User: The target is an ABM domain-containing protein from Rhodobacterales: MSVLERVRFKTIPGTNEAAFLKAAEATSIWAKQQPGFMYRTLVKDGDHWEDLVYWNNEANAKAAGEAFVRAPENAELGAMIAPDTVVMSHLPQMHEAYAKGY

The starting binder is a nanobody, numbered sequentially along its chain: QVQLQESGGGLVQAGGSLRLSCAASGSISIDNAMGWYRQAPGKQRELLASIDSDGRTKYADSVKDRFTISRDNAKNTVYLQINSLKPEDTAVYYCNSFEIDPGRTFYQYWGQGTQVTVSS

In silico complex, binder last:
């Protein structure tokens, strides 16, 4: 069953937004190479970010999370996250719908 | 508790070299990527180099030809060799690692930093 990995967090105060988004792009390049990756979007909610990643099953989502901390591509993004602000969950995908042509 | 301790900084003349060390202690996973960063006064902290447990590396373009990251797994230590130093390399140098418990908590570990000062 596909899952949504939902990570909500703030960046460290004073973090440059363009630098943060560039660091996030490096993690997308890495994430696309991981087994089970489906889709990622990173959205802003006031002073928080939500990083939303769909995986084809929970096992692959959790394996990617373990691999994330080992990959040098992810070091810069990891260093920009304010650690005491992070909330993470894996939510079963119970329904999906796409626009025509997706 | 996990501790990262940098050492090897100091005052050096332009053109000189230093070898920085980052020793990890406690329960930190040596499988996690380790990174070296620097921060000059009034500047954003910048990534210089990172290395994983298998020795795979990544470098910032600004330092790729002068800096080398390496690790000694037996000593649980990561090194940054910094060569051909310039006055603009003057900064506090930090090492970093982070950890994610599956489904629970994000941990981030920084050392106290080591000052590198390059005189002309």
């Amino acid at each position: 069953m596909s899952v949504l990995e939902r990570v909500r967090f703030k960046t460290i105060p004073g973090t440059n937004e363009a630098a943060f988004l560039k660091a996030a792009e490096a993690t997308s390049i890495w994430a696309k190479q991981q087994p089970g990756f489906m889709y990622r979007t990173l959205v802003k909610d006031g002073d928080h970010w939500e990083d939303l990643v769909y995986w084809n099953n929970e096992a692959n989502a959790k394996a990617a999370g373990e691999a994330f901390v080992r990959a040098p591509e992810n070091a810069e993004l990891g260093a920009m996250i304010a650690p005491d602000t992070v909330v993470m969950s894996h939510l079963p995908q119970m329904h999906e719908a796409y626009a025509k042509g997706y | 508790q996990v501790q990262l301790q940098e050492s090897g900084g100091g005052l050096v003349q332009a053109g000189g070299s230093l070898r920085l060390s980052c020793a990890a202690s406690g329960s930190i996973s040596i499988d996690n990527a380790m990174g070296w960063y620097r921060q000059a006064p009034g500047k954003q902290r910048e990534l210089l180099a990172s290395i994983d447990s298998d020795g795979r590396t990544k470098y910032a373009d600004s330092v790729k030809d002068r800096f080398t990251i390496s690790r000694d797994n037996a000593k649980n230590t990561v090194y940054l060799q910094i060569n051909s130093l310039k006055p603009e390399d003057t900064a506090v140098y930090y090492c970093n690692s982070f950890e994610i418990d599956p489904g629970r908590t994000f941990y981030q570990y920084w050392g106290q930093g080591t000052q590198v000062t390059v005189s002309s």

Advisor: Every structure and outcome here is a prediction, and none rests on a binding measurement.

User: What happens when the first step makes N32L and F98L in the binder?

Advisor: The variant scores far below the start. Originally, N32 in CDR1 touches target V69, while F98 in CDR3 lies against target F68, V69, N74 and G78. The edited binder cannot be placed reliably, so its contacts are unknown. Losing the broad ring may matter, but either edit could be responsible.

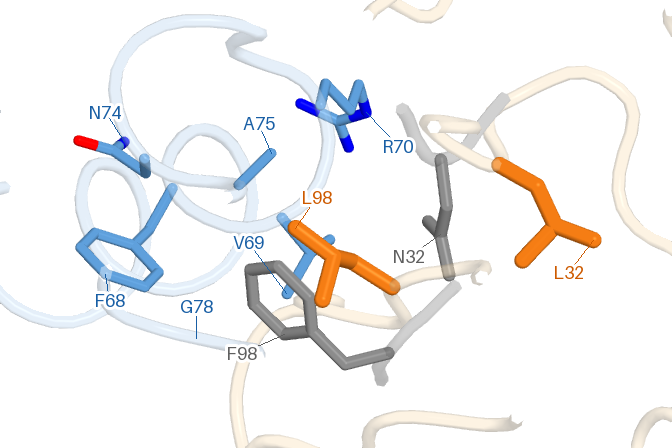
F98L and N32L overlaid on the earlier pose near target F68, V69 and G78, with old side chains gray, new ones orange and target residues blue. Throughout, dashed lines are the polar contacts of just the one model drawn; the text follows the consensus of the predictions, so the two can differ.

User: What about A33T with I100T?

Advisor: This also scores far below the start. Binder A33 forms a backbone-to-backbone hydrogen bond with target V69 and touches R70, and binder I100 also meets V69. No dependable complex emerges afterward. Threonine might crowd the backbone pairing at 33 or offer too little nonpolar surface at 100.

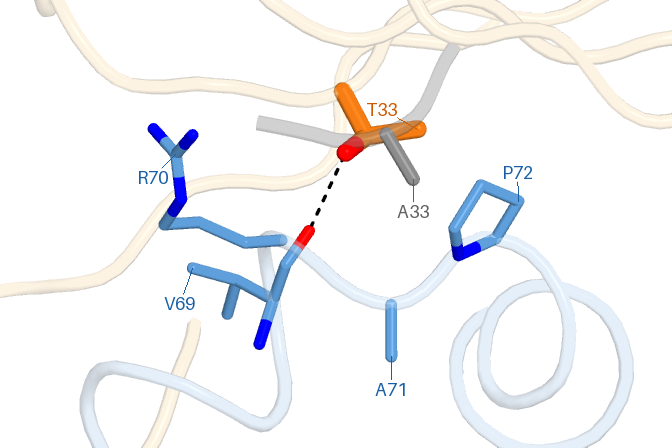
A33T beside target V69, R70, A71 and P72.

User: And R56Y with F106M?

Advisor: The pair scores far below the start, which remains the best design so far. R56 in CDR2 rests on target P72 and forms a salt bridge with E73, while F106 in CDR3 covers target G78, I81, P83 and V86. The edits remove that charge and that ring, but the new placement is too uncertain to show which matters.

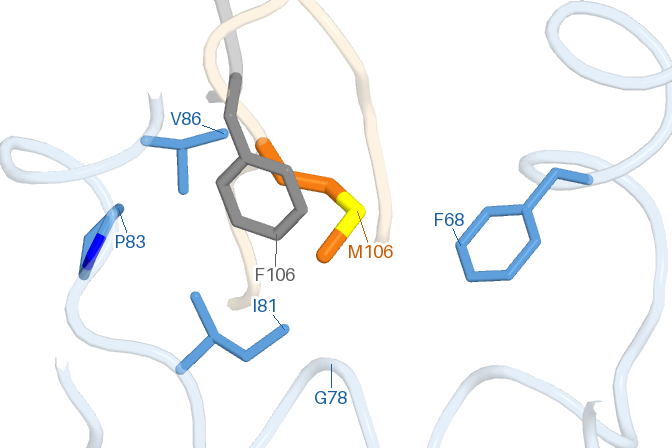
F106M among target G78, I81, P83 and V86.

User: How do F106Y and Q108N fare?

Advisor: They score above the start and are carried forward. Binder Y106 keeps the ring's contacts and adds a hydrogen bond to the backbone of target G78. The shorter N108 bonds to the target backbone at A79 and I81, where Q108 reaches G78 and I81, and binder N96 gains contact with A79. A better polar fit plausibly helps, though neither edit is tested alone.

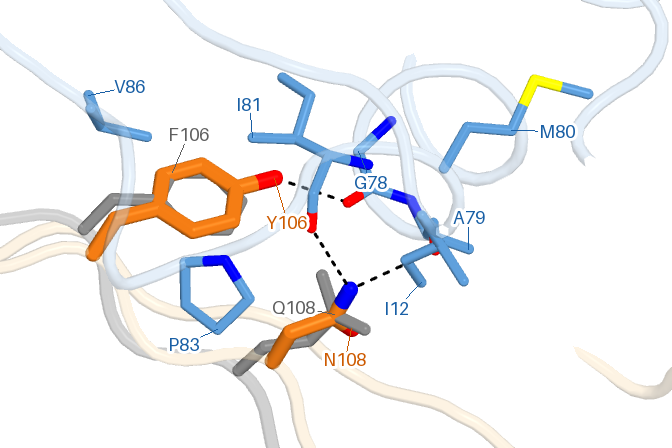
Q108N and F106Y with target G78, A79, I81 and P83.

User: What do D52S and R104L do on top of that?

Advisor: The result scores far above the best design so far and replaces it. Binder R104 has no stable target contact, whereas L104 settles against target M88, a natural partner for a nonpolar side chain. Binder S52 touches target P72 as D52 does, without the charge, and binder F98 loses target N74. The new hydrophobic contact may explain the gain, but removing an acid near target E73 could also contribute.

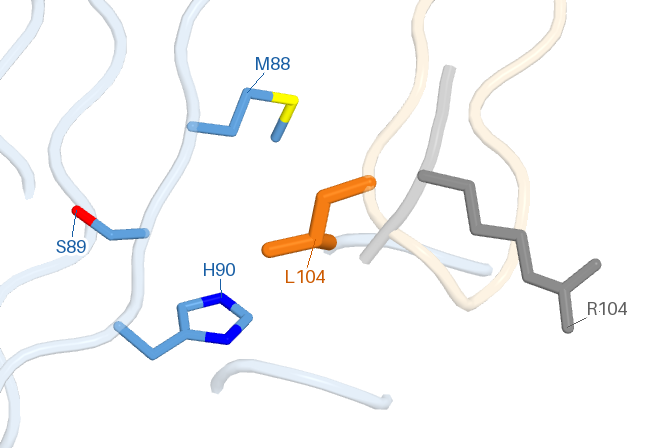
R104L next to target M88, S89 and H90.

User: Suppose the next step makes N32D and Y106L.

Advisor: That scores far below the best design so far. Binder N32's contact with target V69 and Y106's contacts from target G78 to V86 give way to an unreliable model. Leucine has neither tyrosine's ring nor its hydroxyl, and aspartate may be poorly suited to a place beside valine.

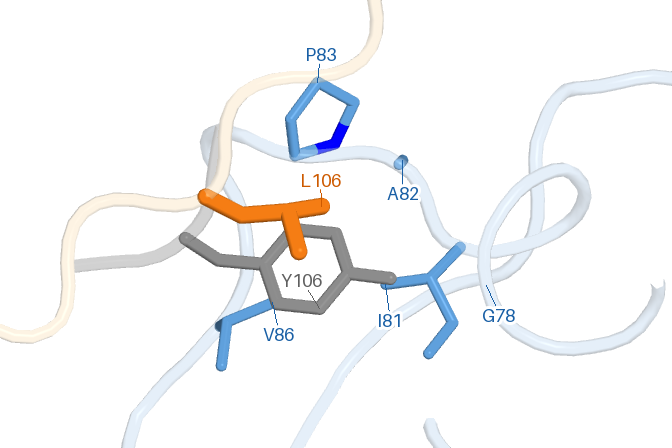
Y106L facing target G78, I81, P83 and V86.

User: What comes of S29N and E99D?

Advisor: This variant scores above the best design so far, and both edits stay. Binder position 29 has no lasting target contact before or after, and position 99 only grazes target V69 with either acid. The contacts do not explain the gain.

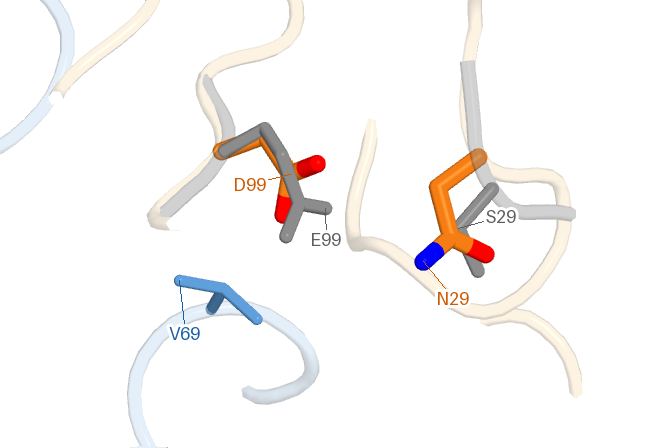
E99D and S29N shown with target V69.

User: How about R56K with F98L?

Advisor: Together they score far below the best design so far. Binder K56 preserves the contact with target P72 and the salt bridge to E73. L98 still meets target V69 and G78 but no longer reaches F68. Binder N96 and N108 also lose packing against target A79, as does binder Q44 against target N16. This suggests the missing ring is the larger problem, without isolating it.

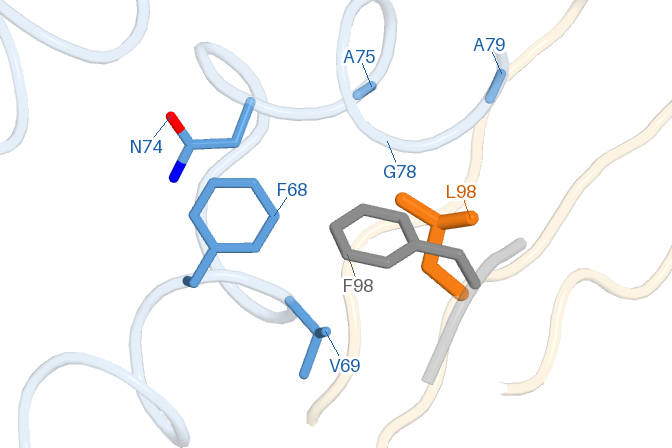
F98L amid target F68, V69, G78 and A79.

User: Where do L104M and Y106H land?

Advisor: They score far below the best design so far. Binder M104 still touches target M88, and H106 retains tyrosine's contacts, including the hydrogen bond to target G78. Elsewhere, binder I100 loses target M88 and binder N108 loses a bond to G78, both present in the best design so far. Binder D31 gains target R70, and F98 gains target N74 and A75. These mixed shifts do not clearly account for so large a drop.

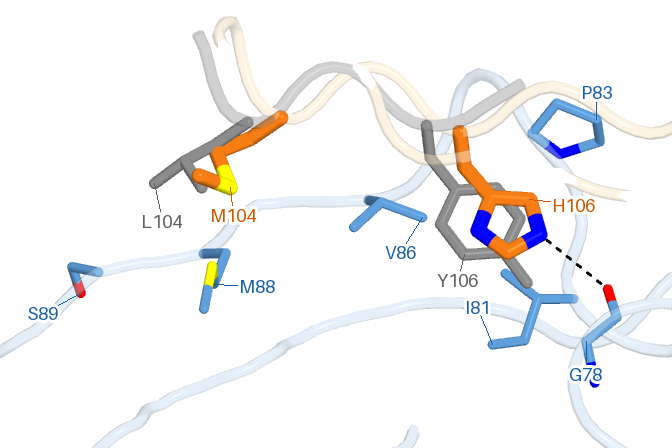
Y106H and L104M near target G78, P83, V86 and M88.

User: What follows from I51M and S52F in CDR2?

Advisor: The design scores far below the best so far. Beforehand, binder I51 only brushes target P72 and S52 sits against it; afterward, there is no trustworthy arrangement to inspect. Phenylalanine may be too bulky for a spot that accommodates serine or aspartate, though M51 could also disturb the loop.

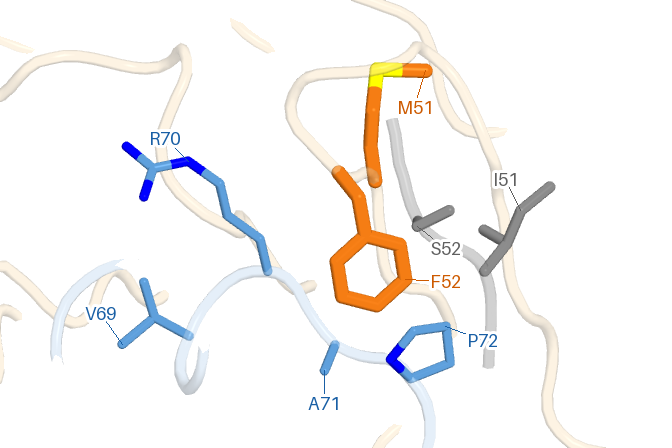
S52F and I51M by target V69, R70, A71 and P72.

User: And F98S with Y106V?

Advisor: That combination scores far below the best design so far. It removes the binder rings covering target F68, V69 and G78 on one side and I81, P83 and V86 on the other. The resulting pose is uncertain, but such small side chains probably cannot cover the same surface.

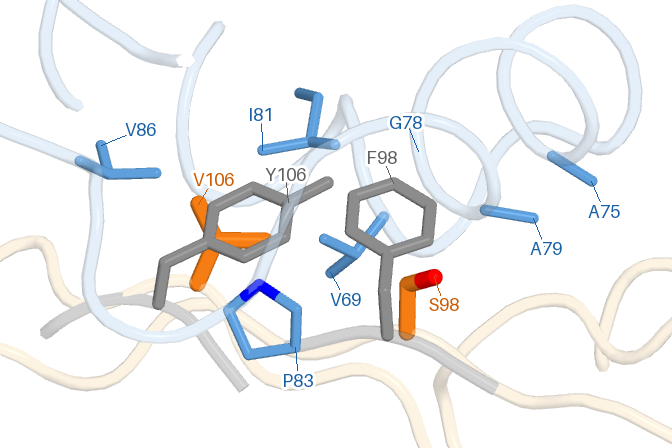
Y106V and F98S with target V69, G78, I81, P83 and V86.

User: What is the effect of D99K and Y107H?

Advisor: They score far below the best design so far. Old and new residues alike make only glancing contact, binder 99 with target V69 and binder 107 with target P83, while F98 regains target N74. The contacts leave the drop unexplained; an effect on the shape of CDR3 is one possibility.

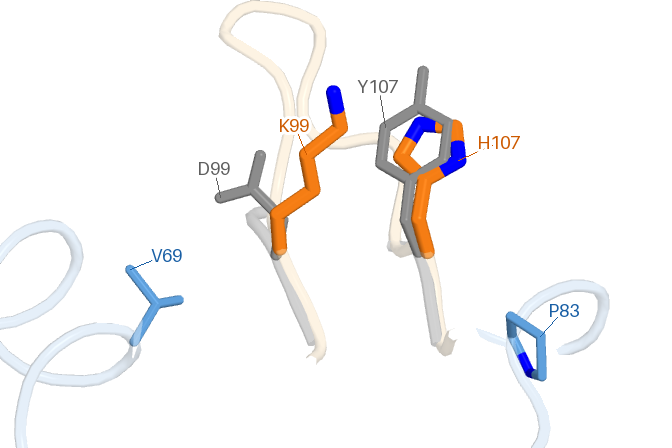
D99K and Y107H alongside target V69 and P83.

User: How does a step with A33Y and I100M turn out?

Advisor: It scores far below the best design so far. Binder Y33 keeps the backbone bond to target V69 and trades contact with R70 for packing and a hydrogen bond at A75. However, binder S50 loses both its hydrogen bond and its packing with target P72, and M100 keeps target M88 but loses V69. The large tyrosine may gain its contacts by displacing others.

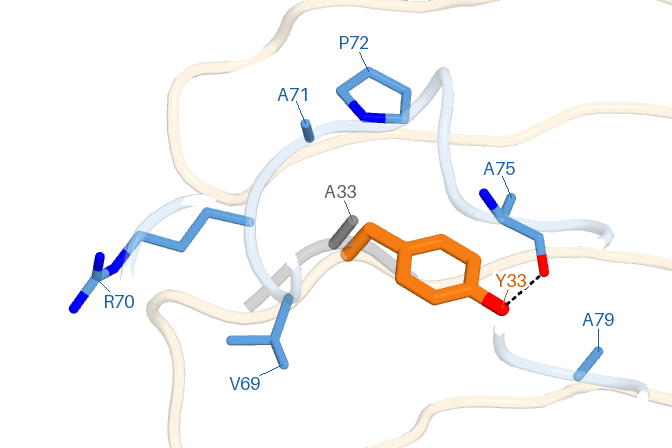
A33Y among target V69, R70, P72 and A75.

User: What if N32Y accompanies Y106H?

Advisor: This pairing scores far below the best design so far. Binder Y32 touches target R70 as well as V69, but H106 loses target G78 and I81, keeping P83 and V86. Binder I100 and L104 both leave target M88, and I100 exchanges target V69 for F68. Although F98 gains target N74 and A75, CDR3 appears less well seated.

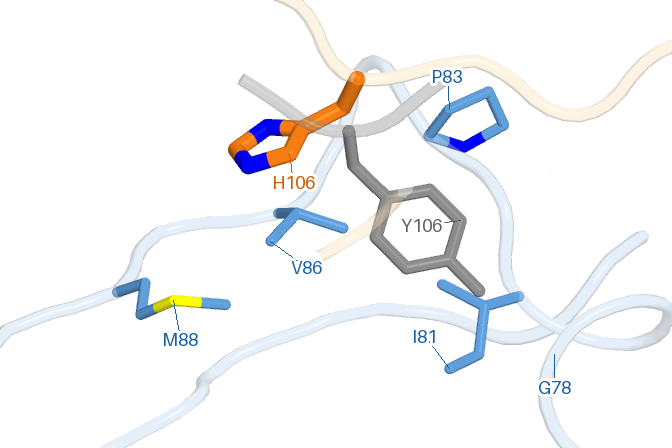
Y106H near target G78, I81, P83, V86 and M88.

User: What about I100P with L104Y?

Advisor: The variant scores far below the best design so far. Before the edits, binder I100 spans target V69 and M88, and L104 also meets M88. The new contacts cannot be assigned with confidence. Proline may distort the loop, or tyrosine may fit poorly beside M88.

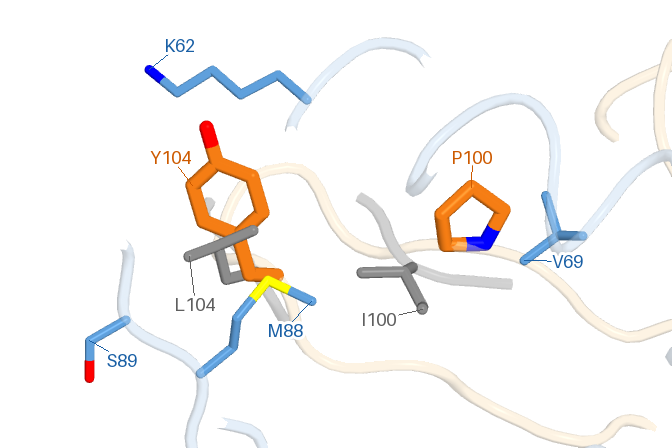
L104Y and I100P with target K62, V69, M88 and S89.

User: And N96K with D99N?

Advisor: These score far below the best design so far. Binder N96 lies against target A79 and D99 skims target V69, while the variant has no well-defined placement. A long, charged lysine may not fit beside A79, and losing the acid at 99 may also count.

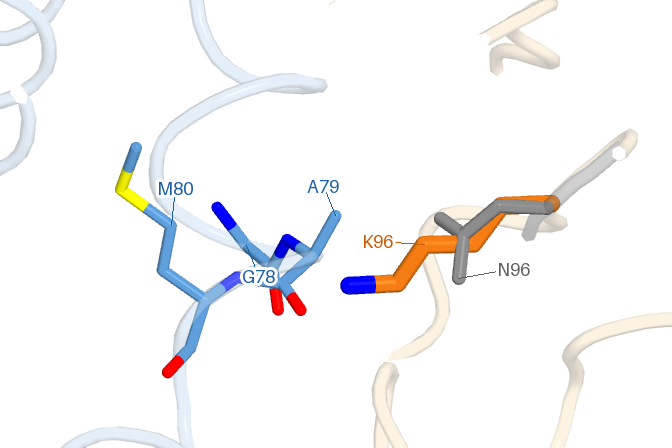
N96K overlaid on the earlier pose by target G78, A79 and M80.

User: Which design is best overall?

Advisor: The one carrying S29N, D52S, E99D, R104L, F106Y and Q108N, which scores far above the start and has a confidently predicted interface. Its sequence is: QVQLQESGGGLVQAGGSLRLSCAASGSINIDNAMGWYRQAPGKQRELLASISSDGRTKYADSVKDRFTISRDNAKNTVYLQINSLKPEDTAVYYCNSFDIDPGLTYYNYWGQGTQVTVSS

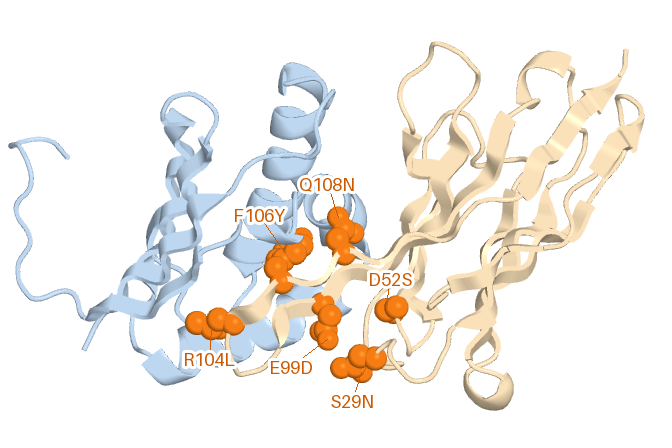
The whole final complex, with the target pale blue, the binder pale orange and side chains that differ from the start as orange spheres.

User: What does this target want from a binder?

Advisor: The predictions favor a CDR3 that covers nonpolar surface and bonds to exposed backbone. That means aromatic F98 over target F68, V69 and G78, aliphatic I100 and L104 at target M88, and Y106 across target G78, I81, P83 and V86. The hydroxyl of Y106 and the short amide of N108 suit the target backbone from G78 to I81.

Around this core, they favor small binder residues at 33, 50 and 52, where A33 pairs with the backbone of target V69 and the serines meet P72. Binder N32 also touches V69, and R56 supplies a positive charge for target E73. Binder Y37, N96 and W110 surround target A79. An acid at binder 99 appears preferred, for reasons the contacts do not reveal.

Because the edits come in pairs, each single-position preference is an inference. With that limit, the predictions argue against smaller replacements for the six-membered rings at binder 98 and 106, added bulk at 32, 33 or 52, lysine at 96 or 99, and threonine or proline at 100.